# Reshaping a nanobody against RimP

Our target is ribosome maturation factor RimP from Chlorobium chlorochromatii: MQDRVERVTRYIDNVMANTEGTRAEGVYVVSVALKGRAGQQKLEVLVDSDKGIAVEQCAWVSRRILEKLEEDDEPLSEEIAIEVSSPGLGTPLQLPRQYYRHLGKLLHVRYRTPEGAEAEIEGYLQEAQLDGVNGGDSADSVIVLKPKVQGKRPRNAQPLENIRLPLSRIIKAVPEAEL

Our starting binder is a 120-residue nanobody: EVQLLESGGGLVQPGGSLRLSCAASGFFFSYSRMSWVRQAPGKGPEWVSAIGRGNGGTDYADSVKGRFTISRDNSKNTLYLQMNSLRAEDTAVYYCAKVIGFDPLDFDYRGQGTLVTVSS

Co-folded model of the target and the binder:
Amino acid sequence: MQDRVERVTRYIDNVMANTEGTRAEGVYVVSVALKGRAGQQKLEVLVDSDKGIAVEQCAWVSRRILEKLEEDDEPLSEEIAIEVSSPGLGTPLQLPRQYYRHLGKLLHVRYRTPEGAEAEIEGYLQEAQLDGVNGGDSADSVIVLKPKVQGKRPRNAQPLENIRLPLSRIIKAVPEAEL
Amino acid sequence: EVQLLESGGGLVQPGGSLRLSCAASGFFFSYSRMSWVRQAPGKGPEWVSAIGRGNGGTDYADSVKGRFTISRDNSKNTLYLQMNSLRAEDTAVYYCAKVIGFDPLDFDYRGQGTLVTVSS
């Protein structure tokens, strides 16, 4: 049973490699965790898409993984419950690729200044300049935020400057609801 | 149970090479960003290199760029660091780490480390 993680990895990889032409086309895995005690484990798979994620896409992925858990001579389906869901508002972003669907939207970002101090900003994501094969794995990846303005500004006030943050200085970025 | 087990450290002369390995278990290795962090005696931890999940992109601290190469073998759940042109300043305990988020020093697990000593 030490290979349980290895088996589940292969099932997820197979499902995600075969999404083209399906309801789940463009869906990618954000995180995978196996939680709980032996015999009563929960496989938690968070998924997202560059265009946003719908319940039907999560359900499609969930169904296909469940089919894999049921297929083998030693099925895992009685020992592992599956949950496939999208990250909610208030859930910190975990992957650089997730920034793409948040363009134009409000983020609360904690970051380190060049001097090493911690700072925070609420701002609208203006740009995501993400390098690498999986989008944004390199230290050169940056985001650009337009600060959220509180209250009414004087007519002749200077615009607040956008803030350019390398991903390597971001401690935590949380999507915020805007009412 | 998450385990990260580093190996391959040792004593080497300046200009020499070593290859470090990190055997990972208990988590979904191919879905995790990984890094190497080192700590010299009497100093704080220093980030060395990171690699994205899957066959993701690599990144390096300026002090090691061009000399060190990070790689991973997802079929073996193993992370590697090839270290060439070693210098005395590279003497440290090297740790394999499972990274959370974007900051490569923000990890939830690290190994026990493997000692690299670069000396004549």
């Amino acid at each position: 049973m030490q290979d349980r993680v290895e088996r589940v990895t292969r099932y997820i990889d197979n499902v995600m490699a075969n999404t083209e032409g399906t309801r789940a086309e463009g869906v990618y895995v954000v995180s995978v965790a196996l939680k709980g005690r032996a015999g009563q484990q929960k496989l938690e798979v968070l998924v997202d898409s560059d265009k946003g994620i719908a319940v039907e896409q999560c359900a499609w992925v969930s169904r296909r993984i469940l089919e894999k858990l049921e297929e083998d001579d030693e099925p895992l389906s009685e020992e592992i419950a599956i949950e496939v869901s999208s990250p909610g508002l208030g859930t910190p972003l975990q992957l650089p690729r997730q920034y793409y669907r948040h363009l134009g939207k409000l983020l609360h970002v904690r970051y380190r200044t060049p001097e090493g101090a911690e700072a925070e900003i609420e701002g609208y994501l203006q740009e995501a300049q993400l390098d690498g094969v999986n989008g944004g794995d390199s230290a050169d990846s940056v985001i650009v935020l337009k600060p959220k303005v509180q209250g009414k500004r004087p007519r002749n006030a200077q615009p607040l400057e956008n803030i350019r943050l390398p991903l390597s200085r971001i401690i935590k970025a949380v999507p915020e609801a805007e009412l | 149970e998450v385990q990260l087990l580093e190996s391959g450290g040792g004593l080497v002369q300046p200009g020499g090479s070593l290859r470090l390995s990190c055997a990972a278990s208990g988590f979904f290795f191919s879905y995790s960003r990984m890094s190497w962090v080192r700590q010299a005696p009497g100093k704080g931890p220093e980030w060395v290199s990171a690699i994205g999940r899957g066959n993701g992109g690599t990144d390096y601290a300026d002090s090691v760029k061009g000399r060190f190469t990070i790689s991973r073998d997802n079929s073996k759940n193993t992370l590697y660091l090839q270290m060439n042109s070693l210098r005395a300043e590279d003497t440290a305990v090297y740790y394999c780490a499972k990274v959370i988020g974007f900051d490569p020093l923000d990890f939830d697990y690290r190994g026990q480390g493997t000692l690299v000593t670069v000396s004549s």

Every structure here is a computed model, and every binding outcome a prediction rather than a measurement. Numbering runs sequentially along each chain, without an antibody scheme.

Let's look at the site. In the binder's first binding loop, CDR1, Phe28 and Tyr31 lie against a target helix and strand. In CDR2, Arg53 hydrogen-bonds to that strand's backbone. In CDR3, Phe102 rests against the target around Leu95, and Asp103 forms a salt bridge with target Arg112.

## Trial 1: G101Q

The G101Q variant roughly keeps its predicted affinity. This CDR3 glycine has no stable contact, and glutamine only brushes target Pro92, Leu93, Gln94 and Ile171. We keep the starting design.

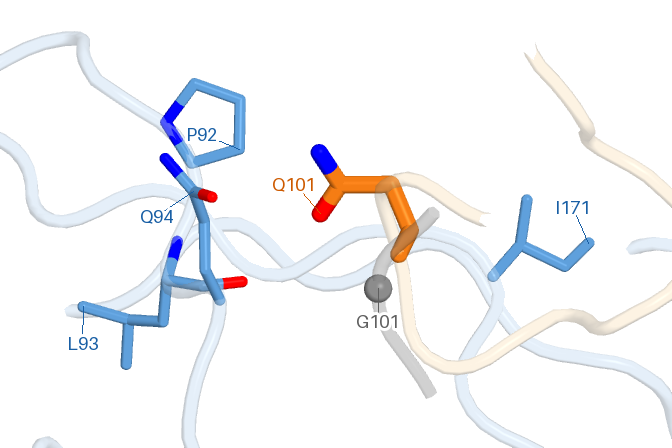
G101Q, with the old residue gray, the new orange, and target Pro92, Leu93, Gln94 and Ile171 blue. Only one of the repeated predictions is pictured each time, with dashes for its possible hydrogen bonds; the discussion ignores those that don't recur across predictions.

## Trial 2: F28R

With F28R in place, the binder is predicted to bind far worse. Phenylalanine nestles among target Val5, Val8, Val32, Ala33 and Leu34; with arginine, the binder cannot be placed reliably. A charge presumably suits this greasy patch poorly, so Phe28 stays.

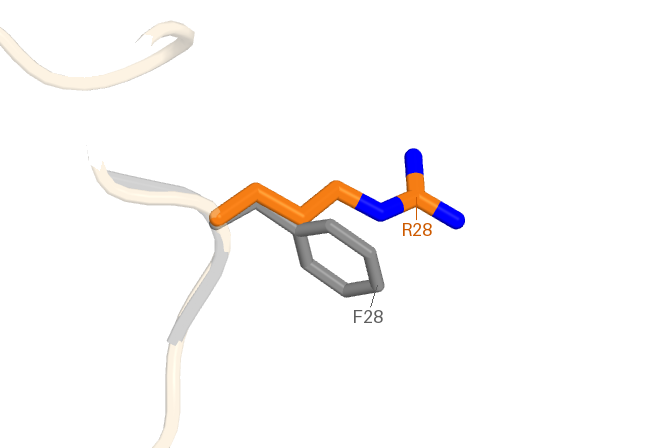
F28R, with the old binder overlaid on the new pose and no target residue near enough to draw.

## Trial 3: R53W

In the presence of R53W, modelled binding appears unaffected. Tryptophan gives up arginine's hydrogen bonds to the backbone of target Val29 and Val30, but lies against both and still touches Leu95. Packing may compensate for the lost bonds. We leave the swap behind.

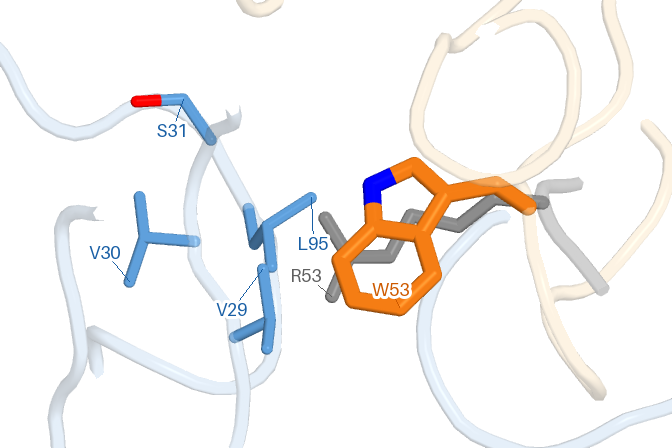
R53W beside target Val29, Val30, Ser31 and Leu95.

## Trial 4: R53Q and G57N

For R53Q with G57N, predicted binding moves upward. Glutamine preserves arginine's contacts without the charge. Also in CDR2, Gly57 grazes target Asp137, whereas asparagine skims the same loop from Gly132 to Gly136. We cannot divide the credit, and the pair becomes the best design so far.

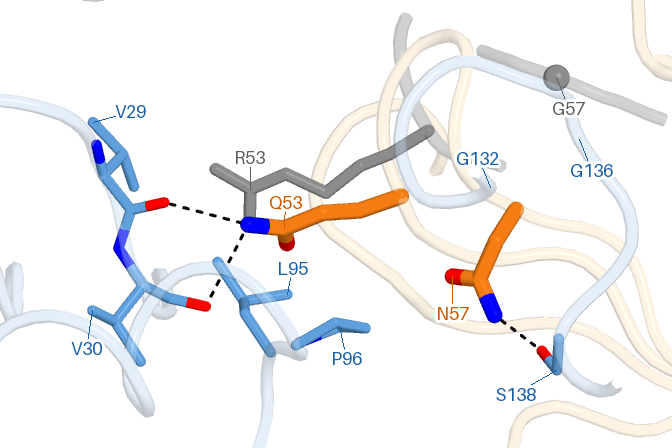
R53Q and G57N with target Val29, Val30, Leu95, Gly132 and Gly136.

## Trial 5: Q53F

Following Q53F, computed binding is reduced. The ring still meets target Leu95, but the hydrogen bonds to Val29 and Val30 vanish and the pose shifts. Unlike tryptophan, it supplies no replacement packing on that strand, which may explain the loss. Gln53 stays.

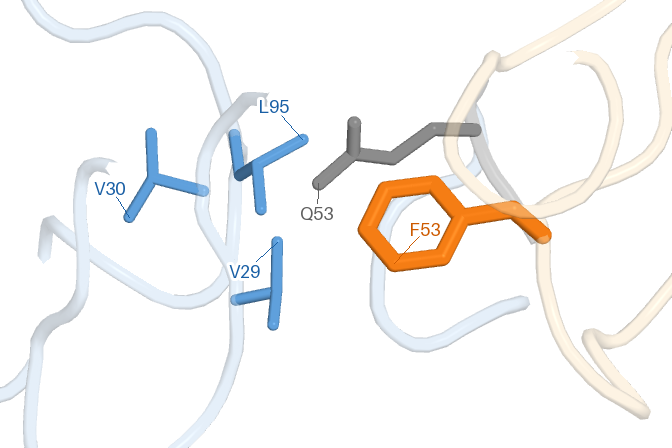
Q53F beside target Val29, Val30 and Leu95.

## Trial 6: N57G and D106Y

Put simply, N57G with D106Y is expected to stick much as before. The restored glycine trades light loop contacts for a backbone hydrogen bond to target Asp137. CDR3 position 106, previously unengaged, now grazes target Arg110 and Ile171. Binder Asn57 may be dispensable, though the tyrosine could mask its loss. Neither swap is kept.

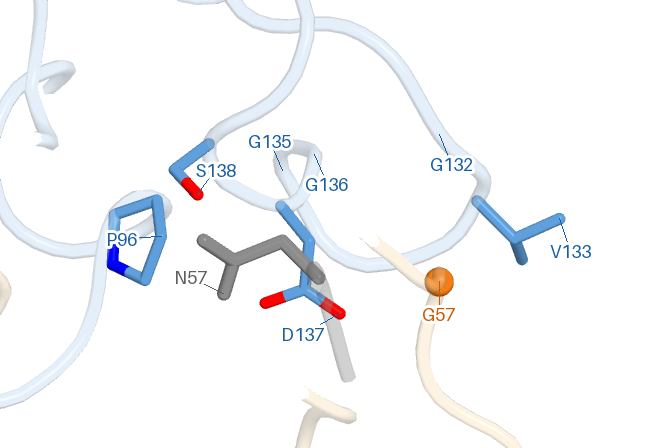
N57G along the target loop containing Gly135, Gly136 and Asp137.

## Trial 7: N55Q and F102Y

The variant carrying N55Q and F102Y keeps about the same predicted affinity. CDR2 position 55 gains a backbone hydrogen bond with target Gly135. Binder Tyr102 retains target Pro96 and reaches Ile170, but leaves Leu93, Gln94, Leu95 and Tyr99. These changes may cancel, and we adopt neither.

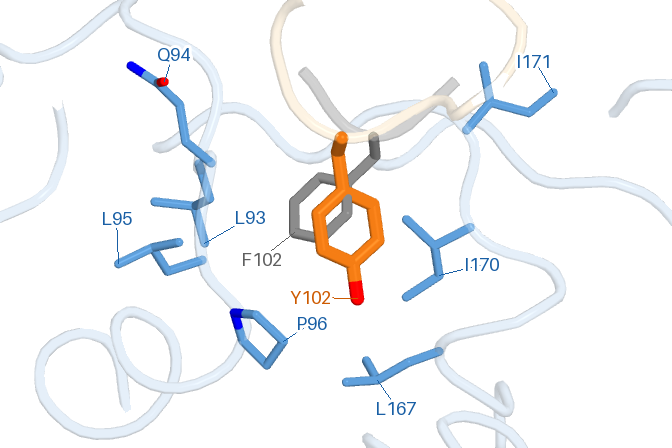
F102Y among target Leu93 to Pro96, Leu167, Ile170 and Ile171.

## Trial 8: Q53M

With Q53M in place, the modelled binder plausibly binds worse. Methionine is close to glutamine in size and still touches target Leu95, but cannot donate hydrogen bonds to Val29 and Val30. Losing that strand again seems costly, so we keep glutamine.

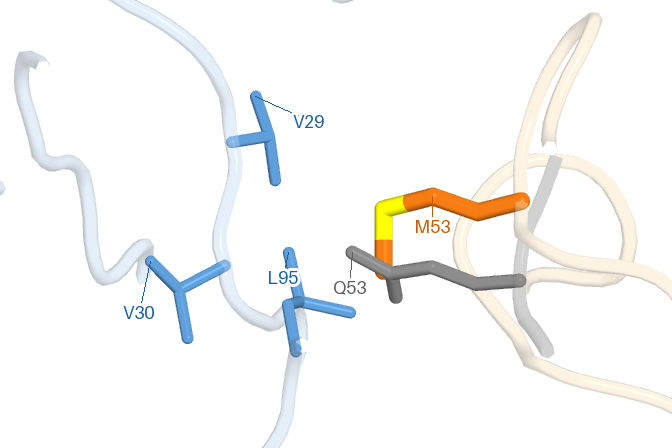
Q53M beside target Val29, Val30 and Leu95.

## Trial 9: V99T

In the presence of V99T, predicted binding appears enhanced. The swap replaces a methyl with a hydroxyl in CDR3, yet neither residue steadily touches the target, so contacts don't explain the gain. This becomes the best design so far.

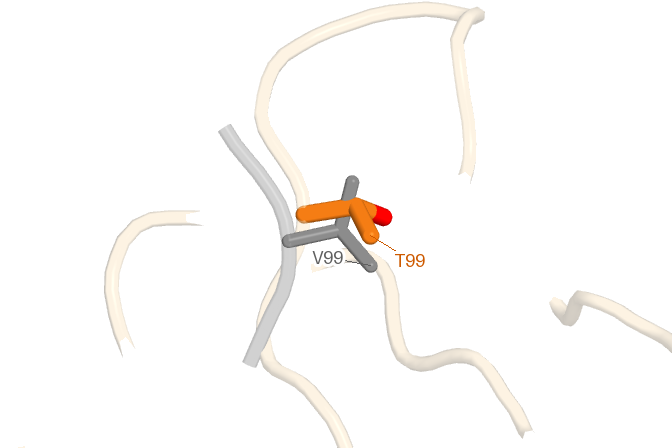
V99T, with no target residue near enough to draw.

## Trial 10: Y31F and Q53F

For Y31F with Q53F, predicted binding heads sharply downward. Binder residue 31 still lies against target Ile12, Val29 and Val32 and adds Thr9, but without its hydroxyl loses the hydrogen bond to Asp13. Binder Phe53 touches target Val29 and Leu95 and bonds through its backbone to Asn134, but loses the Val30 bond.

Since Q53F alone was already unfavorable, the hydroxyl's share of the damage is uncertain. We discard both swaps.

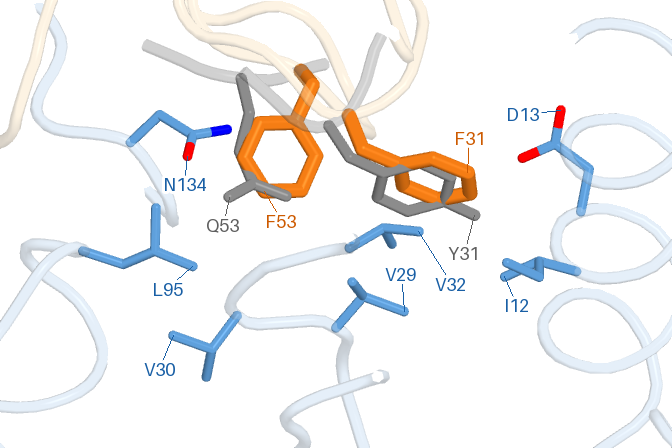
Y31F and Q53F with target Ile12, Asp13, Val29, Val30, Val32, Leu95 and Asn134.

## Trial 11: L105D

Following L105D, computed binding is essentially unaltered. This CDR3 leucine has no regular partner, while aspartate forms a salt bridge with target Arg112. Meanwhile, binder Thr58 loses its backbone bonds to target Gly136 and Ser138, perhaps offsetting the bridge. The best design so far stands.

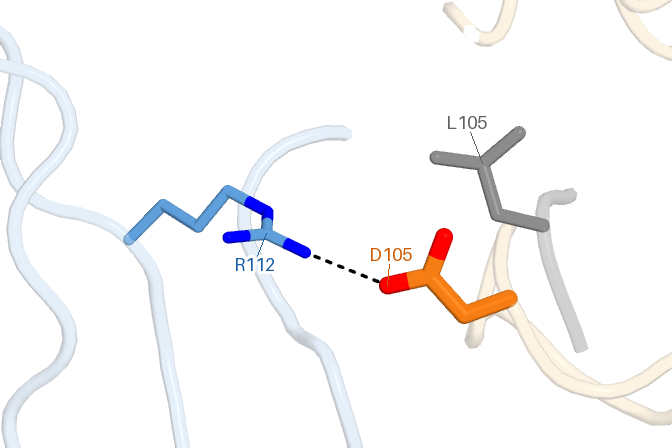
L105D beside target Arg112.

## Trial 12: N55Y and G101Y

Put simply, N55Y with G101Y is predicted to make the binder stick less tightly. Where glycine made only glancing contact, Tyr101 lies along target Leu93 to Pro96 and hydrogen-bonds to the backbone there. But binder positions 55 and 58 lose their backbone bonds to target Gly135, Gly136 and Ser138. Those losses may outweigh the new contacts, though neither swap is isolated. Both are dropped.

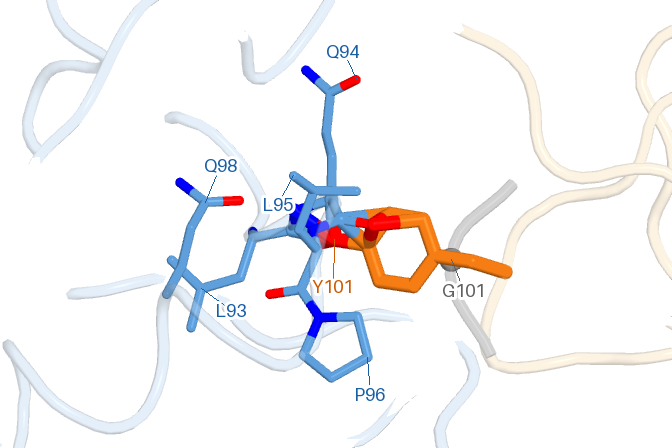
G101Y near target Leu93 to Pro96 and Gln98, with the old binder overlaid on the new pose.

## Trial 13: I100P and L105D

The variant with I100P and L105D gains slightly in predicted affinity. Neither CDR3 position holds a target contact before or after, but binder Phe102 moves from target Leu93, Gln94 and Leu95 toward Ser168. L105D alone was neutral, so proline may contribute by constraining the loop, possibly in concert with aspartate. Both join the best design so far.

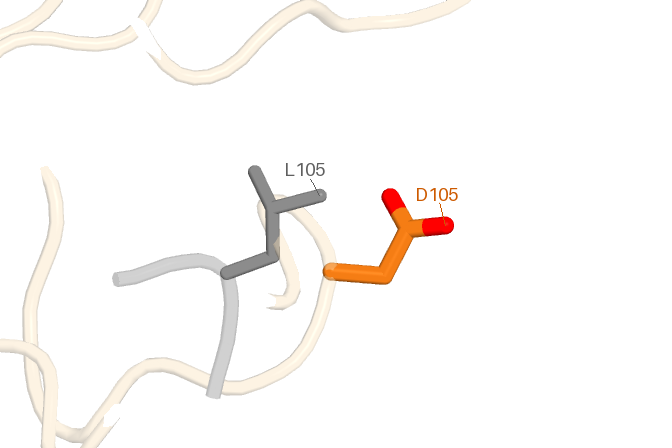
L105D, with the old binder overlaid on the new pose and no target residue within drawing range.

## Trial 14: T58K

With T58K in place, the modelled binder plausibly binds about the same. Both residues at this CDR2 position make backbone-to-backbone hydrogen bonds with target Gly136 and Ser138, which probably explains the tolerance. Thr58 stays.

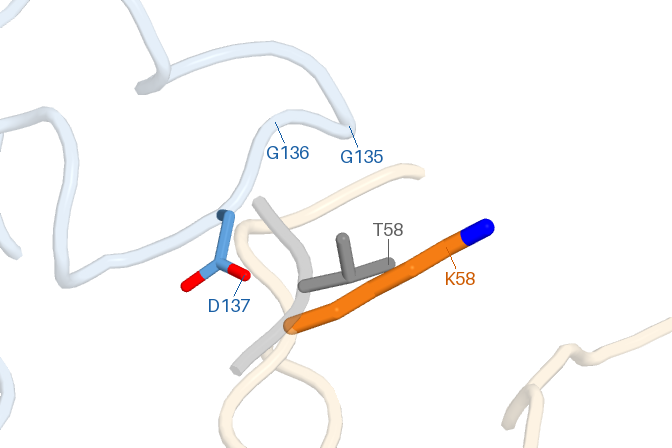
T58K beside target Gly135, Gly136 and Asp137.

## Trial 15: P100S and F102Y

In the presence of P100S and F102Y, predicted binding appears unaffected. Serine touches target Gln94, which proline did not, and the ring moves from target Ser168, Arg169 and Ile170 to Leu167 and Ser168 as the pose shifts. CDR3 seems to have several comparable arrangements. Neither swap goes forward.

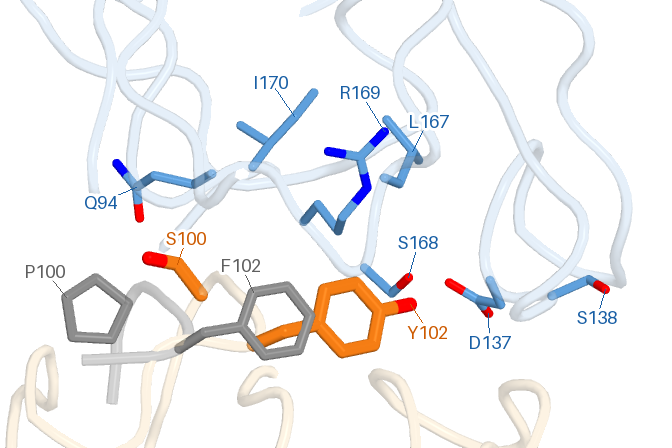
P100S and F102Y with target Gln94, Asp137, Ser138 and Leu167 to Ile170.

## Trial 16: D59Y

For D59Y, the predicted direction of binding is downward. This CDR2 aspartate sits near the like charge of target Asp137, but also touches and hydrogen-bonds to Ser138. Tyrosine meets target Leu167 instead, and binder Asn55, Asn57 and Thr58 each lose a hydrogen bond. That network may be worth more than relief from repulsion, so Asp59 stays.

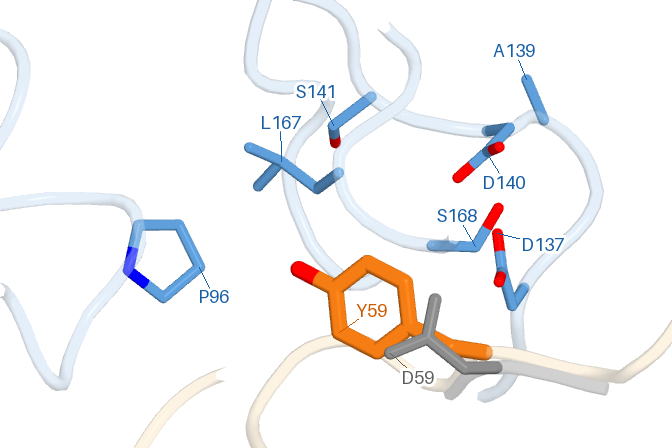
D59Y near target Pro96, Asp137, Leu167 and Ser168.

## The final design: R53Q, G57N, V99T, I100P and L105D

The overall best comes from trial 13: EVQLLESGGGLVQPGGSLRLSCAASGFFFSYSRMSWVRQAPGKGPEWVSAIGQGNGNTDYADSVKGRFTISRDNSKNTLYLQMNSLRAEDTAVYYCAKTPGFDPDDFDYRGQGTLVTVSS

It is predicted to bind far better than the start, with moderate confidence in the modelled interface.

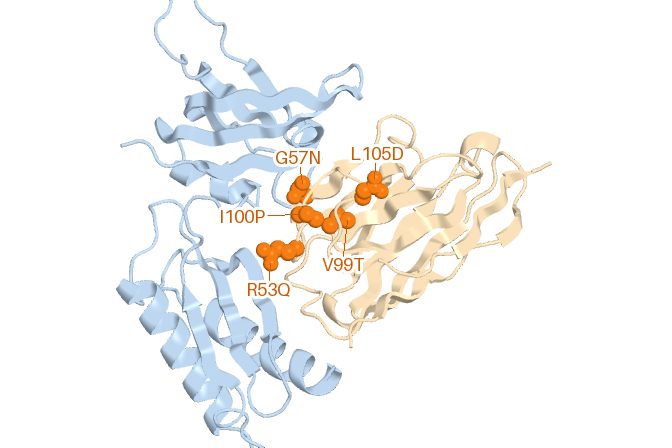
The final complex, with the target pale blue, the binder pale orange and the changed side chains as orange spheres.

## What this target wants

The predictions favor a hydrophobic anchor in CDR1: Phe28 against the target's helix and strand, with Tyr31 packing nearby and bonding to target Asp13. Avoid arginine at binder position 28, and be cautious about removing Tyr31's hydroxyl.

At binder position 53, they favor a side chain that engages both target Val29 and Val30. Glutamine and arginine do so through hydrogen bonds and tryptophan through packing, while phenylalanine and methionine fall short. Binder Asn55, Asn57, Thr58 and Asp59 hold the target's Gly135 to Ser138 stretch through hydrogen bonds. Lysine is tolerated at 58, but tyrosine is disfavored at 59, as are paired tyrosines at 55 and 101. Framework Asp62 and Lys65 add salt bridges to target Arg169 and Asp137, though their worth is untested.

In CDR3, the predictions favor Thr99 and, slightly, Pro100 with Asp105, none of which steadily touches the target in the final model. Either phenylalanine or tyrosine seems acceptable at binder position 102. Adding contacts in this loop does not by itself improve predicted binding, so check that CDR2 keeps its hydrogen bonds.